# Exploring a minibinder against glucosamine--fructose-6-phosphate aminotransferase

The surface this binder covers is mostly a stretch of β-strands, where small residues lie beside aromatic side chains, bordered by polar and acidic groups. It belongs to glucosamine--fructose-6-phosphate aminotransferase from a Gammaproteobacteria bacterium, possibly as one domain of the protein. Binding has not been measured: every structure and outcome here comes from computational prediction.

Target sequence: MPLIDLDLRCCADWIGRGFDAECLRDRLNGLPAGVLPLAGACTQGGLVDESARSIGMLRNWHEGGCGHVRIGVFFGEVVAGCNCNDDPVTGNVYACFDLRIDPHQARTGVTAVED

Starting binder, 94 residues: SKSPEEIAEELTEILAEAMGPEKKEEIREYLMEVKDDPILVAIALVKFVRRAIREGKAEKVREILGRLKKRLAEMSPDSAEKFAEAAERALAQQ

In silico complex, binder last:
Amino acid sequence: MPLIDLDLRCCADWIGRGFDAECLRDRLNGLPAGVLPLAGACTQGGLVDESARSIGMLRNWHEGGCGHVRIGVFFGEVVAGCNCNDDPVTGNVYACFDLRIDPHQARTGVTAVED
Amino acid sequence: SKSPEEIAEELTEILAEAMGPEKKEEIREYLMEVKDDPILVAIALVKFVRRAIREGKAEKVREILGRLKKRLAEMSPDSAEKFAEAAERALAQQ
């Protein structure tokens, strides 16, 4: 499972098996560009543009001693123009990921999913 | 201006035109749960549109897409654009 440089362990309640939604939102919205593996969702061979990125938290749960968060991400795919105008074309892309939070691992597991 | 509840109900009615009346209550329950977050509403609409396309209803989705976008834009123009472009990508993959 790929690991990303994101530590969400402080947002989990391991005893109550819940999450601090404000903590999750702040950590996810504060992610630098390039951390989430968004390139796999680009169907037009373009480059990832995260400047207008939006993240929605869809569900969370605890399973097998780990925390899990499903997120949806809107981001841009920038495709170079094929005509004489030289203007790149940006389109909005939607991708979904399951995040796995292991209490013994500072980095978060990430899996692309279809939801 | 319309309340989030009114917008969610209108989106439900429009989606049911493409997906069938038997799915209307499922759609309503989902949209009412997320109605106060425009990004979550946009994600829900992409999810339902993609499901409708997988069920062979792409033509009906094309017929309602503009109306879905217009209703979501009353809540958030930005979320409406994101939804519409993602939905158009799903349709183009047919």

The binder meets the target with two helices. Helix 3 lays Ile39, Leu40, Ala42, Ile43 and Val46 across target Ser54, Gly56, Leu58, Gly72, Phe74 and Tyr94, while its Lys47 and Arg50 reach target Asp115 and the Tyr94 backbone. Helix 5 adds hydrogen bonds through Lys82, Glu85 and Arg89.

Each candidate carries one replacement in the binder and is compared with the parent sequence, meaning the best design so far.

## Gln93→Thr

Q: Does Gln93→Thr compromise predicted binding relative to the parent sequence?

A: No, it roughly matches it. Binder Gln93, on helix 5, only grazes target Thr43, and the shorter threonine makes no lasting contact. So faint a touch seems to matter little, and glutamine stays.

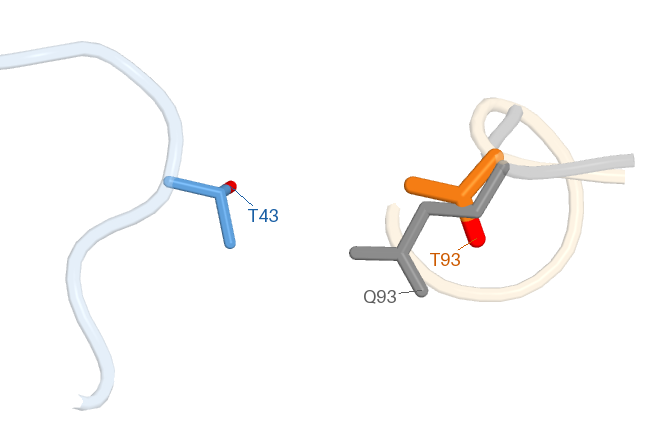
Gln93→Thr near target Thr43, with the old side chain in gray, the new one in orange and target residues in blue. In every panel, a dashed line is a polar contact in that particular model; the discussion ignores those that don't recur across predictions.

## Phe83→Met

Q: Does Phe83→Met raise, lower or preserve predicted binding?

A: It raises it, and this candidate becomes the parent sequence. Both side chains merely brush target Phe74 from helix 5, so the contacts do not explain the gain. Flexible methionine might let the binder's helices settle differently, but that is conjecture.

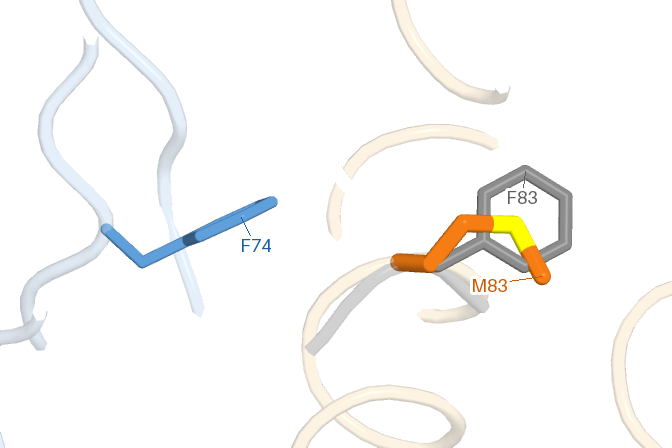
Phe83→Met beside target Phe74.

## Ala44→Tyr

Q: Ala44→Tyr: keep or toss, binding-wise?

A: Either would do, as predicted binding hardly moves. Alanine on helix 3 has no stable contact with the target. Tyrosine reaches target Leu58, and binder Ile43 picks up target Gly56, but the added contact brings no clear benefit. Alanine remains.

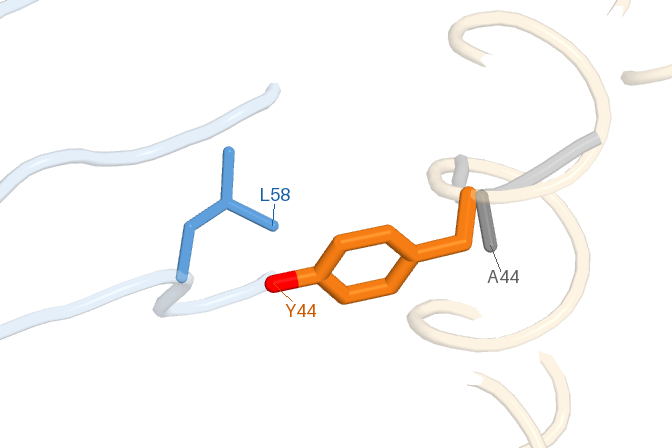
Ala44→Tyr beside target Leu58.

## Ile43→Met

Q: Good or bad for predicted binding: Ile43→Met?

A: Good, and the parent sequence now carries both Met43 and Met83. Isoleucine, in the middle of helix 3's contact face, rests against target Leu58, Gly72, Phe74 and Tyr94. Methionine gives up Leu58, holds the others and adds Ile55 and Gly56. Glycines leave the strand backbone exposed, and a slender, unbranched side chain can plausibly lie closer along that floor.

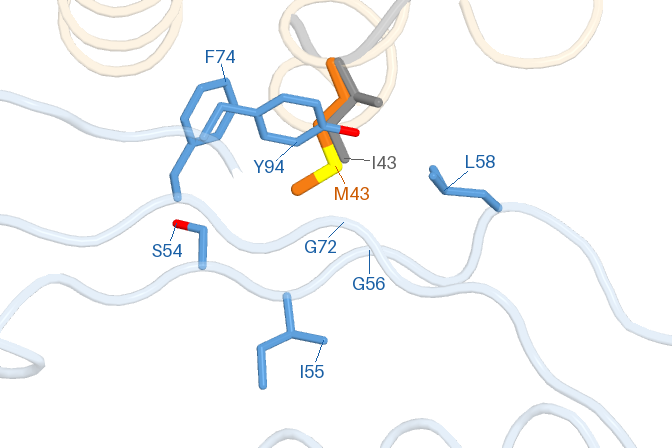
Ile43→Met among target Ile55, Gly56, Leu58, Gly72, Phe74 and Tyr94.

## Met43→Tyr

Q: Does Met43→Tyr weaken modelled binding relative to the parent sequence?

A: Yes, severely. Methionine nestles between target Phe74 and Tyr94, over the glycines, whereas the tyrosine candidate cannot be placed on the target with confidence. There are no reliable new contacts to interpret, though a rigid ring with a polar tip may be hard to bury here. Methionine stays.

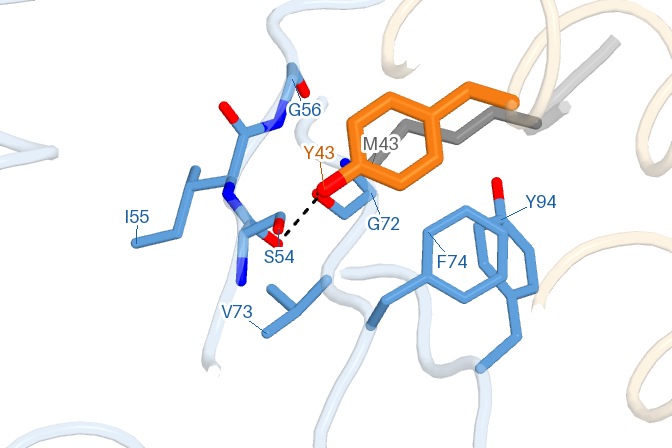
Met43→Tyr with target Ile55, Gly56, Gly72, Phe74 and Tyr94.

## Arg89→Asn

Q: Is binding expected to rise, fall or hold with Arg89→Asn?

A: It holds, so the parent sequence stands. Arginine on helix 5 forms a salt bridge with target Glu77, hydrogen-bonds to Thr43 and the Asn92 backbone, and leans on Val93. Asparagine retains only Thr43, which binder Gln93 now also rests against. The salt bridge appears dispensable, perhaps because water competes for such charges.

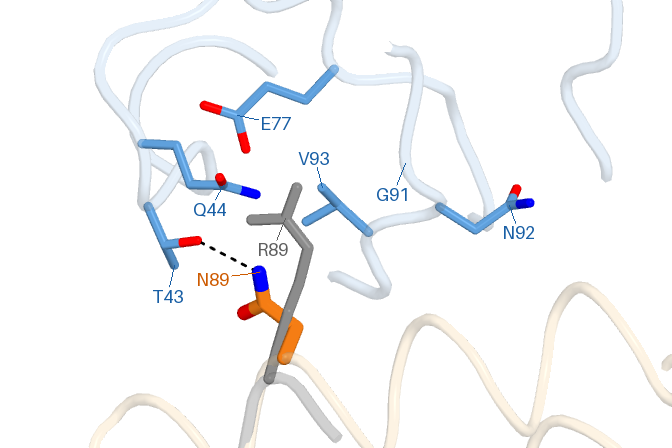
Arg89→Asn near target Thr43, Glu77, Asn92 and Val93.

## Glu81→Ser

Q: Judged on binding, is Glu81→Ser one to keep or toss?

A: It is a toss-up, with predicted binding about the same. On helix 5, glutamate and serine alike only skim target Asn92, so removing length and charge disturbs little. Glutamate is retained.

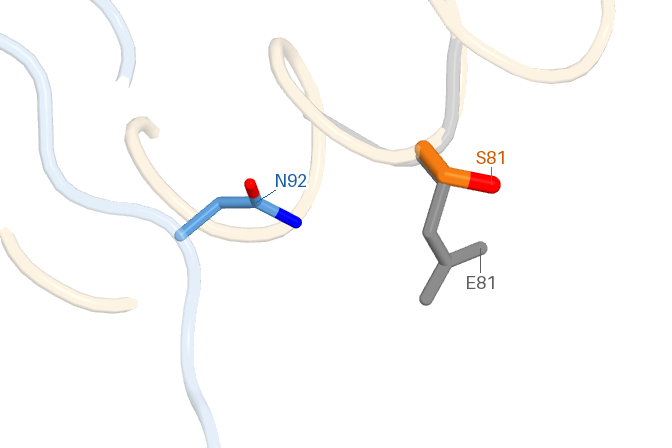
Glu81→Ser beside target Asn92.

## Arg89→Met

Q: Is Arg89→Met good or bad for binding?

A: Neither, according to the prediction. Methionine abandons arginine's hydrogen bonds and its salt bridge to target Glu77, settling against target Gln44 instead. This position evidently manages without a polar side chain, though arginine remains in the parent sequence.

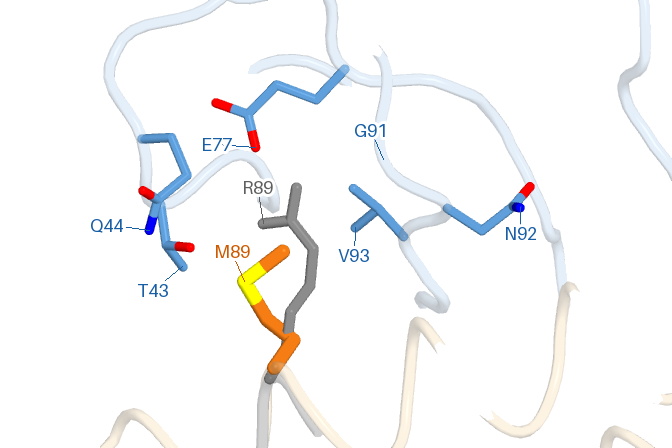
Arg89→Met near target Thr43, Gln44, Glu77 and Asn92.

## Lys47→Arg

Q: Does Lys47→Arg cost any predicted binding?

A: No, it comes out about level. Lysine on helix 3 engages target Asp115 through a salt bridge and a hydrogen bond to its backbone. Arginine still touches Asp115 but forms neither. That residue ends the target chain and may be too mobile to provide a firm anchor. Lysine stays.

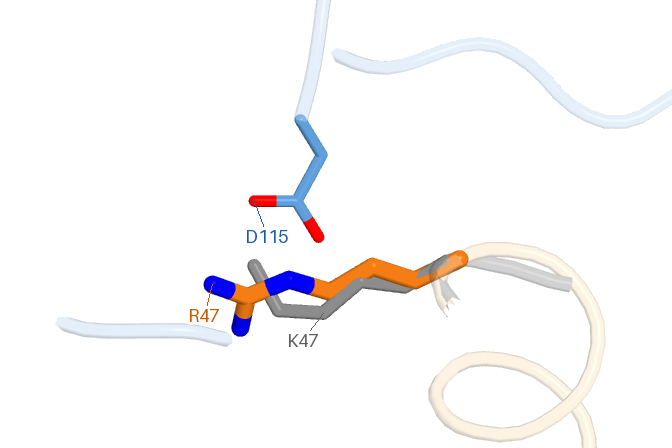
Lys47→Arg beside target Asp115.

## Met43→Leu

Q: Does Met43→Leu raise, lower or preserve computed binding?

A: It lowers it, so methionine is kept. Leucine holds target Gly72, Phe74 and Tyr94 and adds Val73, but loses Ile55 and Gly56. Hydrogen bonds also disappear from binder Arg50 to the target's Tyr94 backbone, Lys82 to its Ala52 backbone, and Glu85 to its Asn92 side chain. Binder Tyr30 gains target Leu58, and Arg50 pairs with target Glu114. The shorter, branched side chain seems to seat the binder differently.

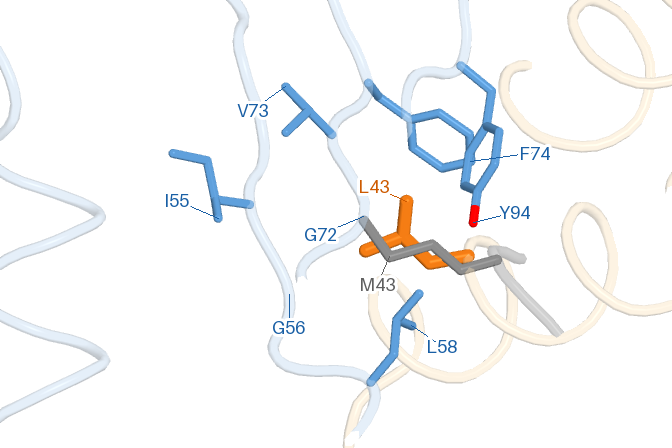
Met43→Leu among target Ile55, Gly56, Gly72, Val73, Phe74 and Tyr94.

## Met43→Phe

Q: Met43→Phe: keep or toss for binding?

A: Toss; predicted binding worsens. Phenylalanine touches everything methionine does, plus target Leu58 and Val73. As with leucine, however, binder Arg50 trades the target's Tyr94 backbone for Glu114, and binder Glu85 loses its hydrogen bond to the Asn92 side chain. A new backbone hydrogen bond from binder Lys82 to target Asn92 does not make up the difference. Taken together, the variants here suggest that shape and flexibility matter more than the extent of contact.

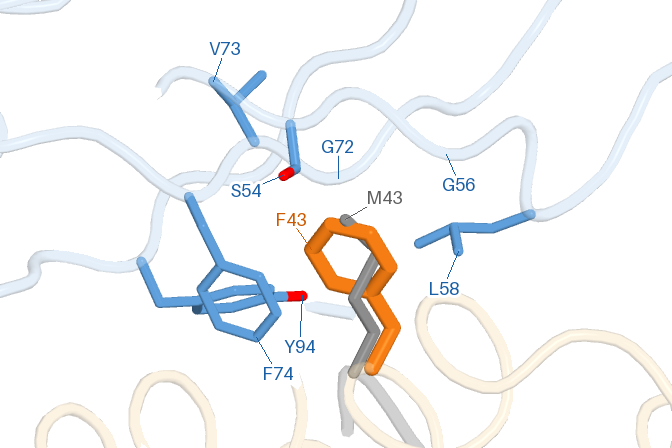
Met43→Phe among target Gly56, Leu58, Gly72, Val73, Phe74 and Tyr94.

## Leu40→Ile

Q: Good or bad for modelled binding: Leu40→Ile?

A: Neither, and leucine remains. Both isomers cover target Gly56 from helix 3, so the branch point seems unimportant here. Binder Lys47 loses its salt bridge to target Asp115 without evident cost.

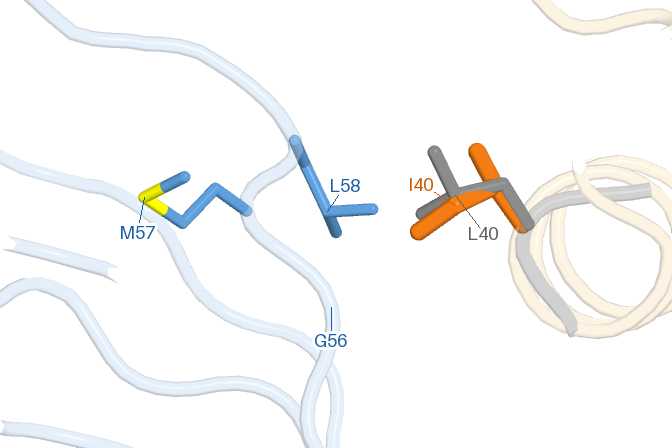
Leu40→Ile near target Gly56, Met57 and Leu58.

## Ser79→Leu

Q: Does Ser79→Leu compromise binding relative to the parent sequence?

A: No, the two are predicted to be about equal. Serine on helix 5 has no persistent target partner. Leucine reaches target Phe74, and binder Met43 adds target Val73. Several binder side chains already surround Phe74, which may leave little to gain. Serine stays.

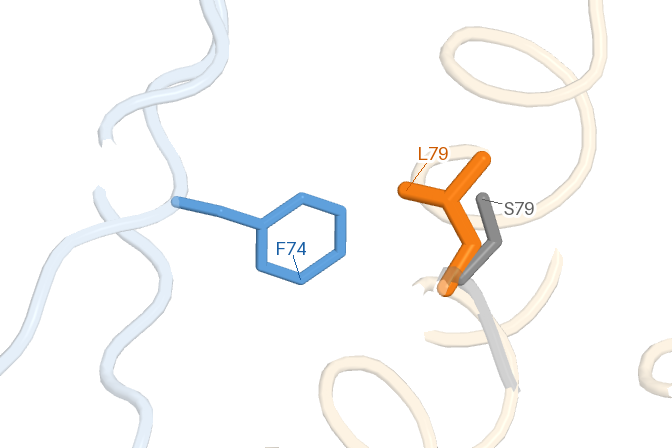
Ser79→Leu beside target Phe74.

## Ile39→Val

Q: Is binding raised, lowered or preserved by Ile39→Val?

A: It is preserved in the prediction. Isoleucine on helix 3 sits against target Ser54 and Phe74, while valine, a carbon shorter, only just reaches them. Snug packing appears optional at this spot, though the parent sequence keeps isoleucine.

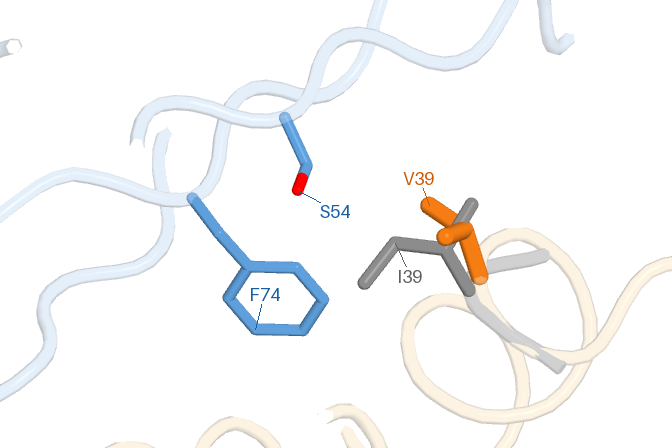
Ile39→Val near target Ser54 and Phe74.

## Val46→Phe

Q: Keep or toss, as far as binding goes: Val46→Phe?

A: Either, since computed binding is much the same. Valine on helix 3 touches target Phe74 and Tyr94, and phenylalanine keeps only Tyr94. Binder Arg50 again moves from the target's Tyr94 backbone to Glu114, so that switch alone is unlikely to explain the losses at binder position 43. Valine remains.

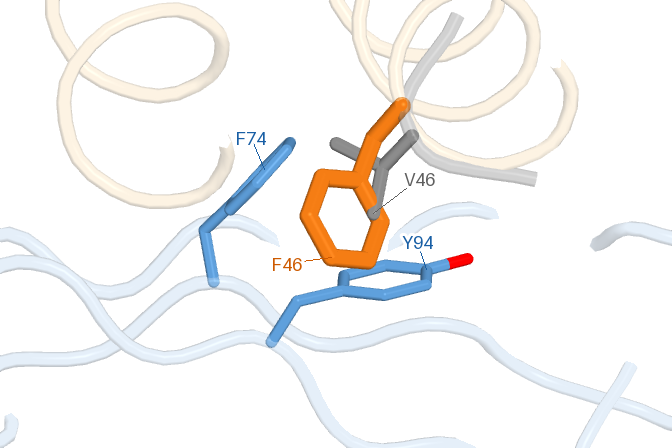
Val46→Phe near target Phe74 and Tyr94.

## Lys47→Asn

Q: Is Lys47→Asn good or bad for predicted binding?

A: Neither, and lysine stays. The shorter, neutral asparagine leaves target Asp115 to touch and hydrogen-bond with target Tyr94. Binder Tyr30 gains target Leu58 and Met43 gains Ser54, while hydrogen bonds lapse from binder Lys82 to target Ala52 and Ser54, and from binder Arg89 to target Thr43. These changes may offset one another, or each may be minor.

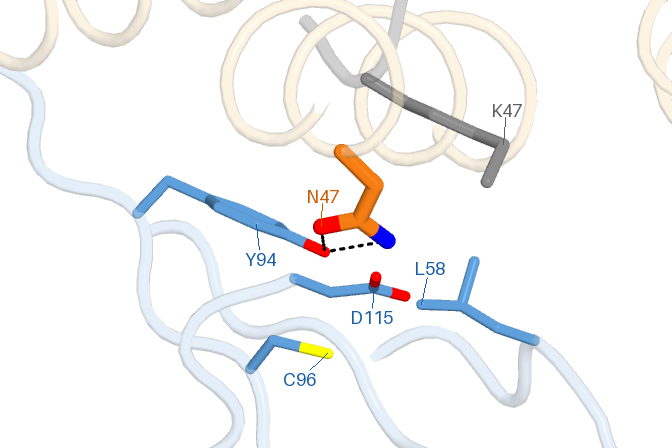
Lys47→Asn near target Leu58, Tyr94 and Asp115.

## Arg89→Glu

Q: Does Arg89→Glu undermine expected binding?

A: No, it about matches the parent sequence, which is unchanged. Reversing the charge removes the salt bridge to target Glu77, along with the Asn92 and Val93 contacts. Glutamate still hydrogen-bonds to target Thr43, and binder Gln93 moves against that residue too. Positive charge seems unnecessary here.

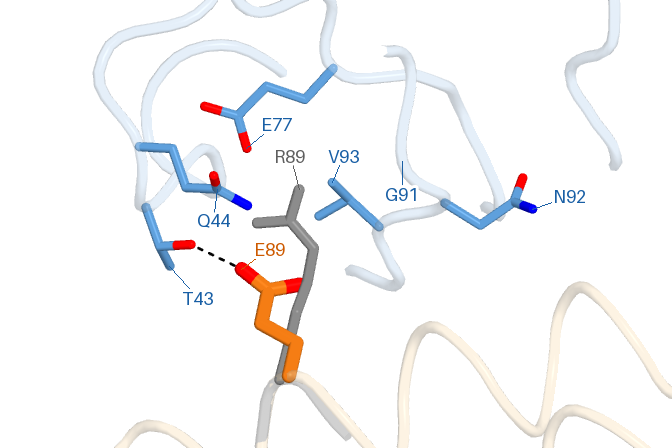
Arg89→Glu near target Thr43, Glu77, Asn92 and Val93.

## Glu85→Ser

Q: Does Glu85→Ser raise, lower or preserve modelled binding?

A: It preserves it. Glutamate on helix 5 hydrogen-bonds to both the backbone and side chain of target Asn92. Serine stays against Asn92 and keeps the backbone bond, suggesting that a small polar group suffices. Glutamate is retained.

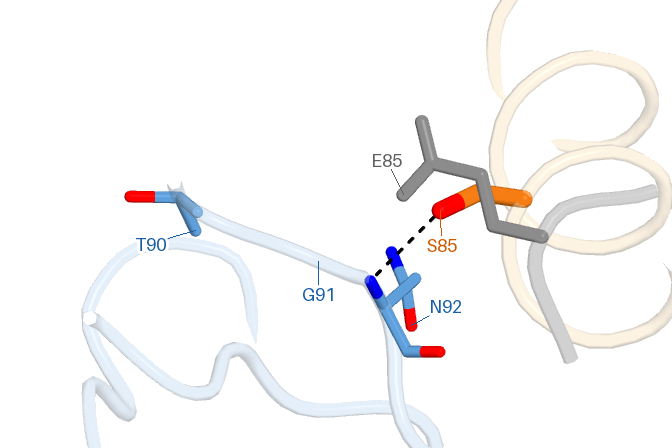
Glu85→Ser near target Thr90, Gly91 and Asn92.

## Arg89→Lys

Q: Arg89→Lys: keep or toss, binding-wise?

A: Either; predicted binding is essentially unaffected, and arginine stays. Lysine preserves the salt bridge to target Glu77 and lies along Gly91, Asn92 and Val93. It hydrogen-bonds to target Gln44 in place of Thr43 and the Asn92 backbone, while binder Gln93 settles against Thr43. This polar edge seems to offer several comparable arrangements.

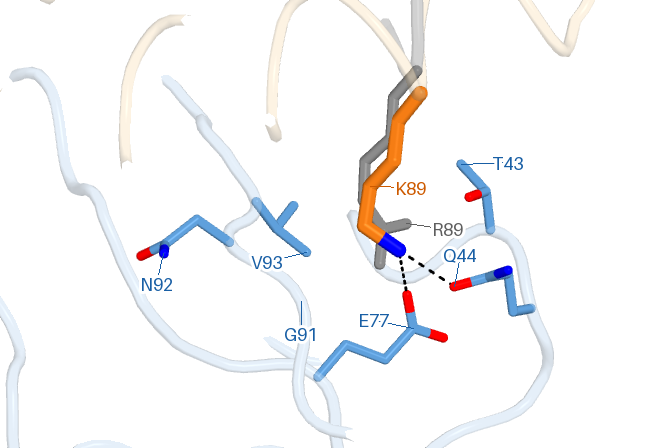
Arg89→Lys near target Thr43, Gln44, Glu77, Gly91, Asn92 and Val93.

## What this target wants from a binder

The best design carries Ile43→Met + Phe83→Met. It is predicted to bind far better than the starting binder, with a confidently modelled interface.

Final sequence: SKSPEEIAEELTEILAEAMGPEKKEEIREYLMEVKDDPILVAMALVKFVRRAIREGKAEKVREILGRLKKRLAEMSPDSAEKMAEAAERALAQQ

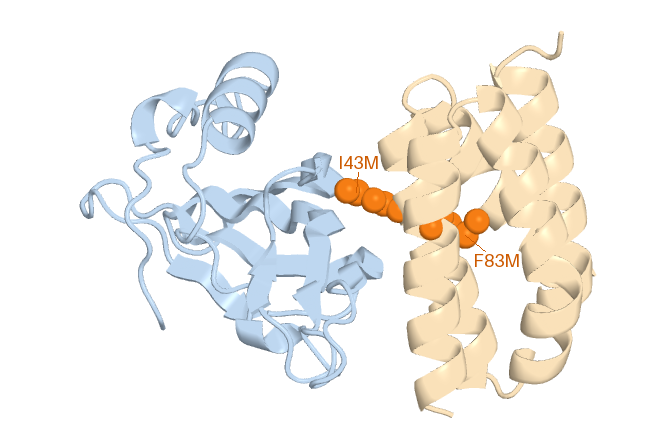
The final complex, with the target in pale blue, the binder in pale orange and the replaced side chains, Met43 and Met83, as orange spheres.

The predictions favor a hydrophobic face on helix 3, centred on a slender, flexible side chain at binder position 43. Methionine there lies over target Ile55, Gly56 and Gly72, beside Phe74 and Tyr94. It outperforms isoleucine, and the replacements to avoid are leucine, phenylalanine and especially tyrosine. Methionine is also favored over phenylalanine at binder position 83, for reasons the contacts leave open.

Binder Ile39, Leu40, Ala42 and Val46 complete the hydrophobic face. Positions 39, 40 and 46 each accept the other nonpolar side chain tried, while extra bulk at 44 or 79 earns no predicted gain.

Binder Lys47, Arg50, Lys82, Glu85 and Arg89 form a polar rim. Arg50 and Lys82, like Ala42, are never replaced, so their requirements are untested. Position 47 accepts arginine or asparagine, 85 accepts serine, and 89 tolerates positive, negative, polar and nonpolar side chains. The predictions favor getting the fit right between the target's aromatic rings over adding contacts or salt bridges around the edge.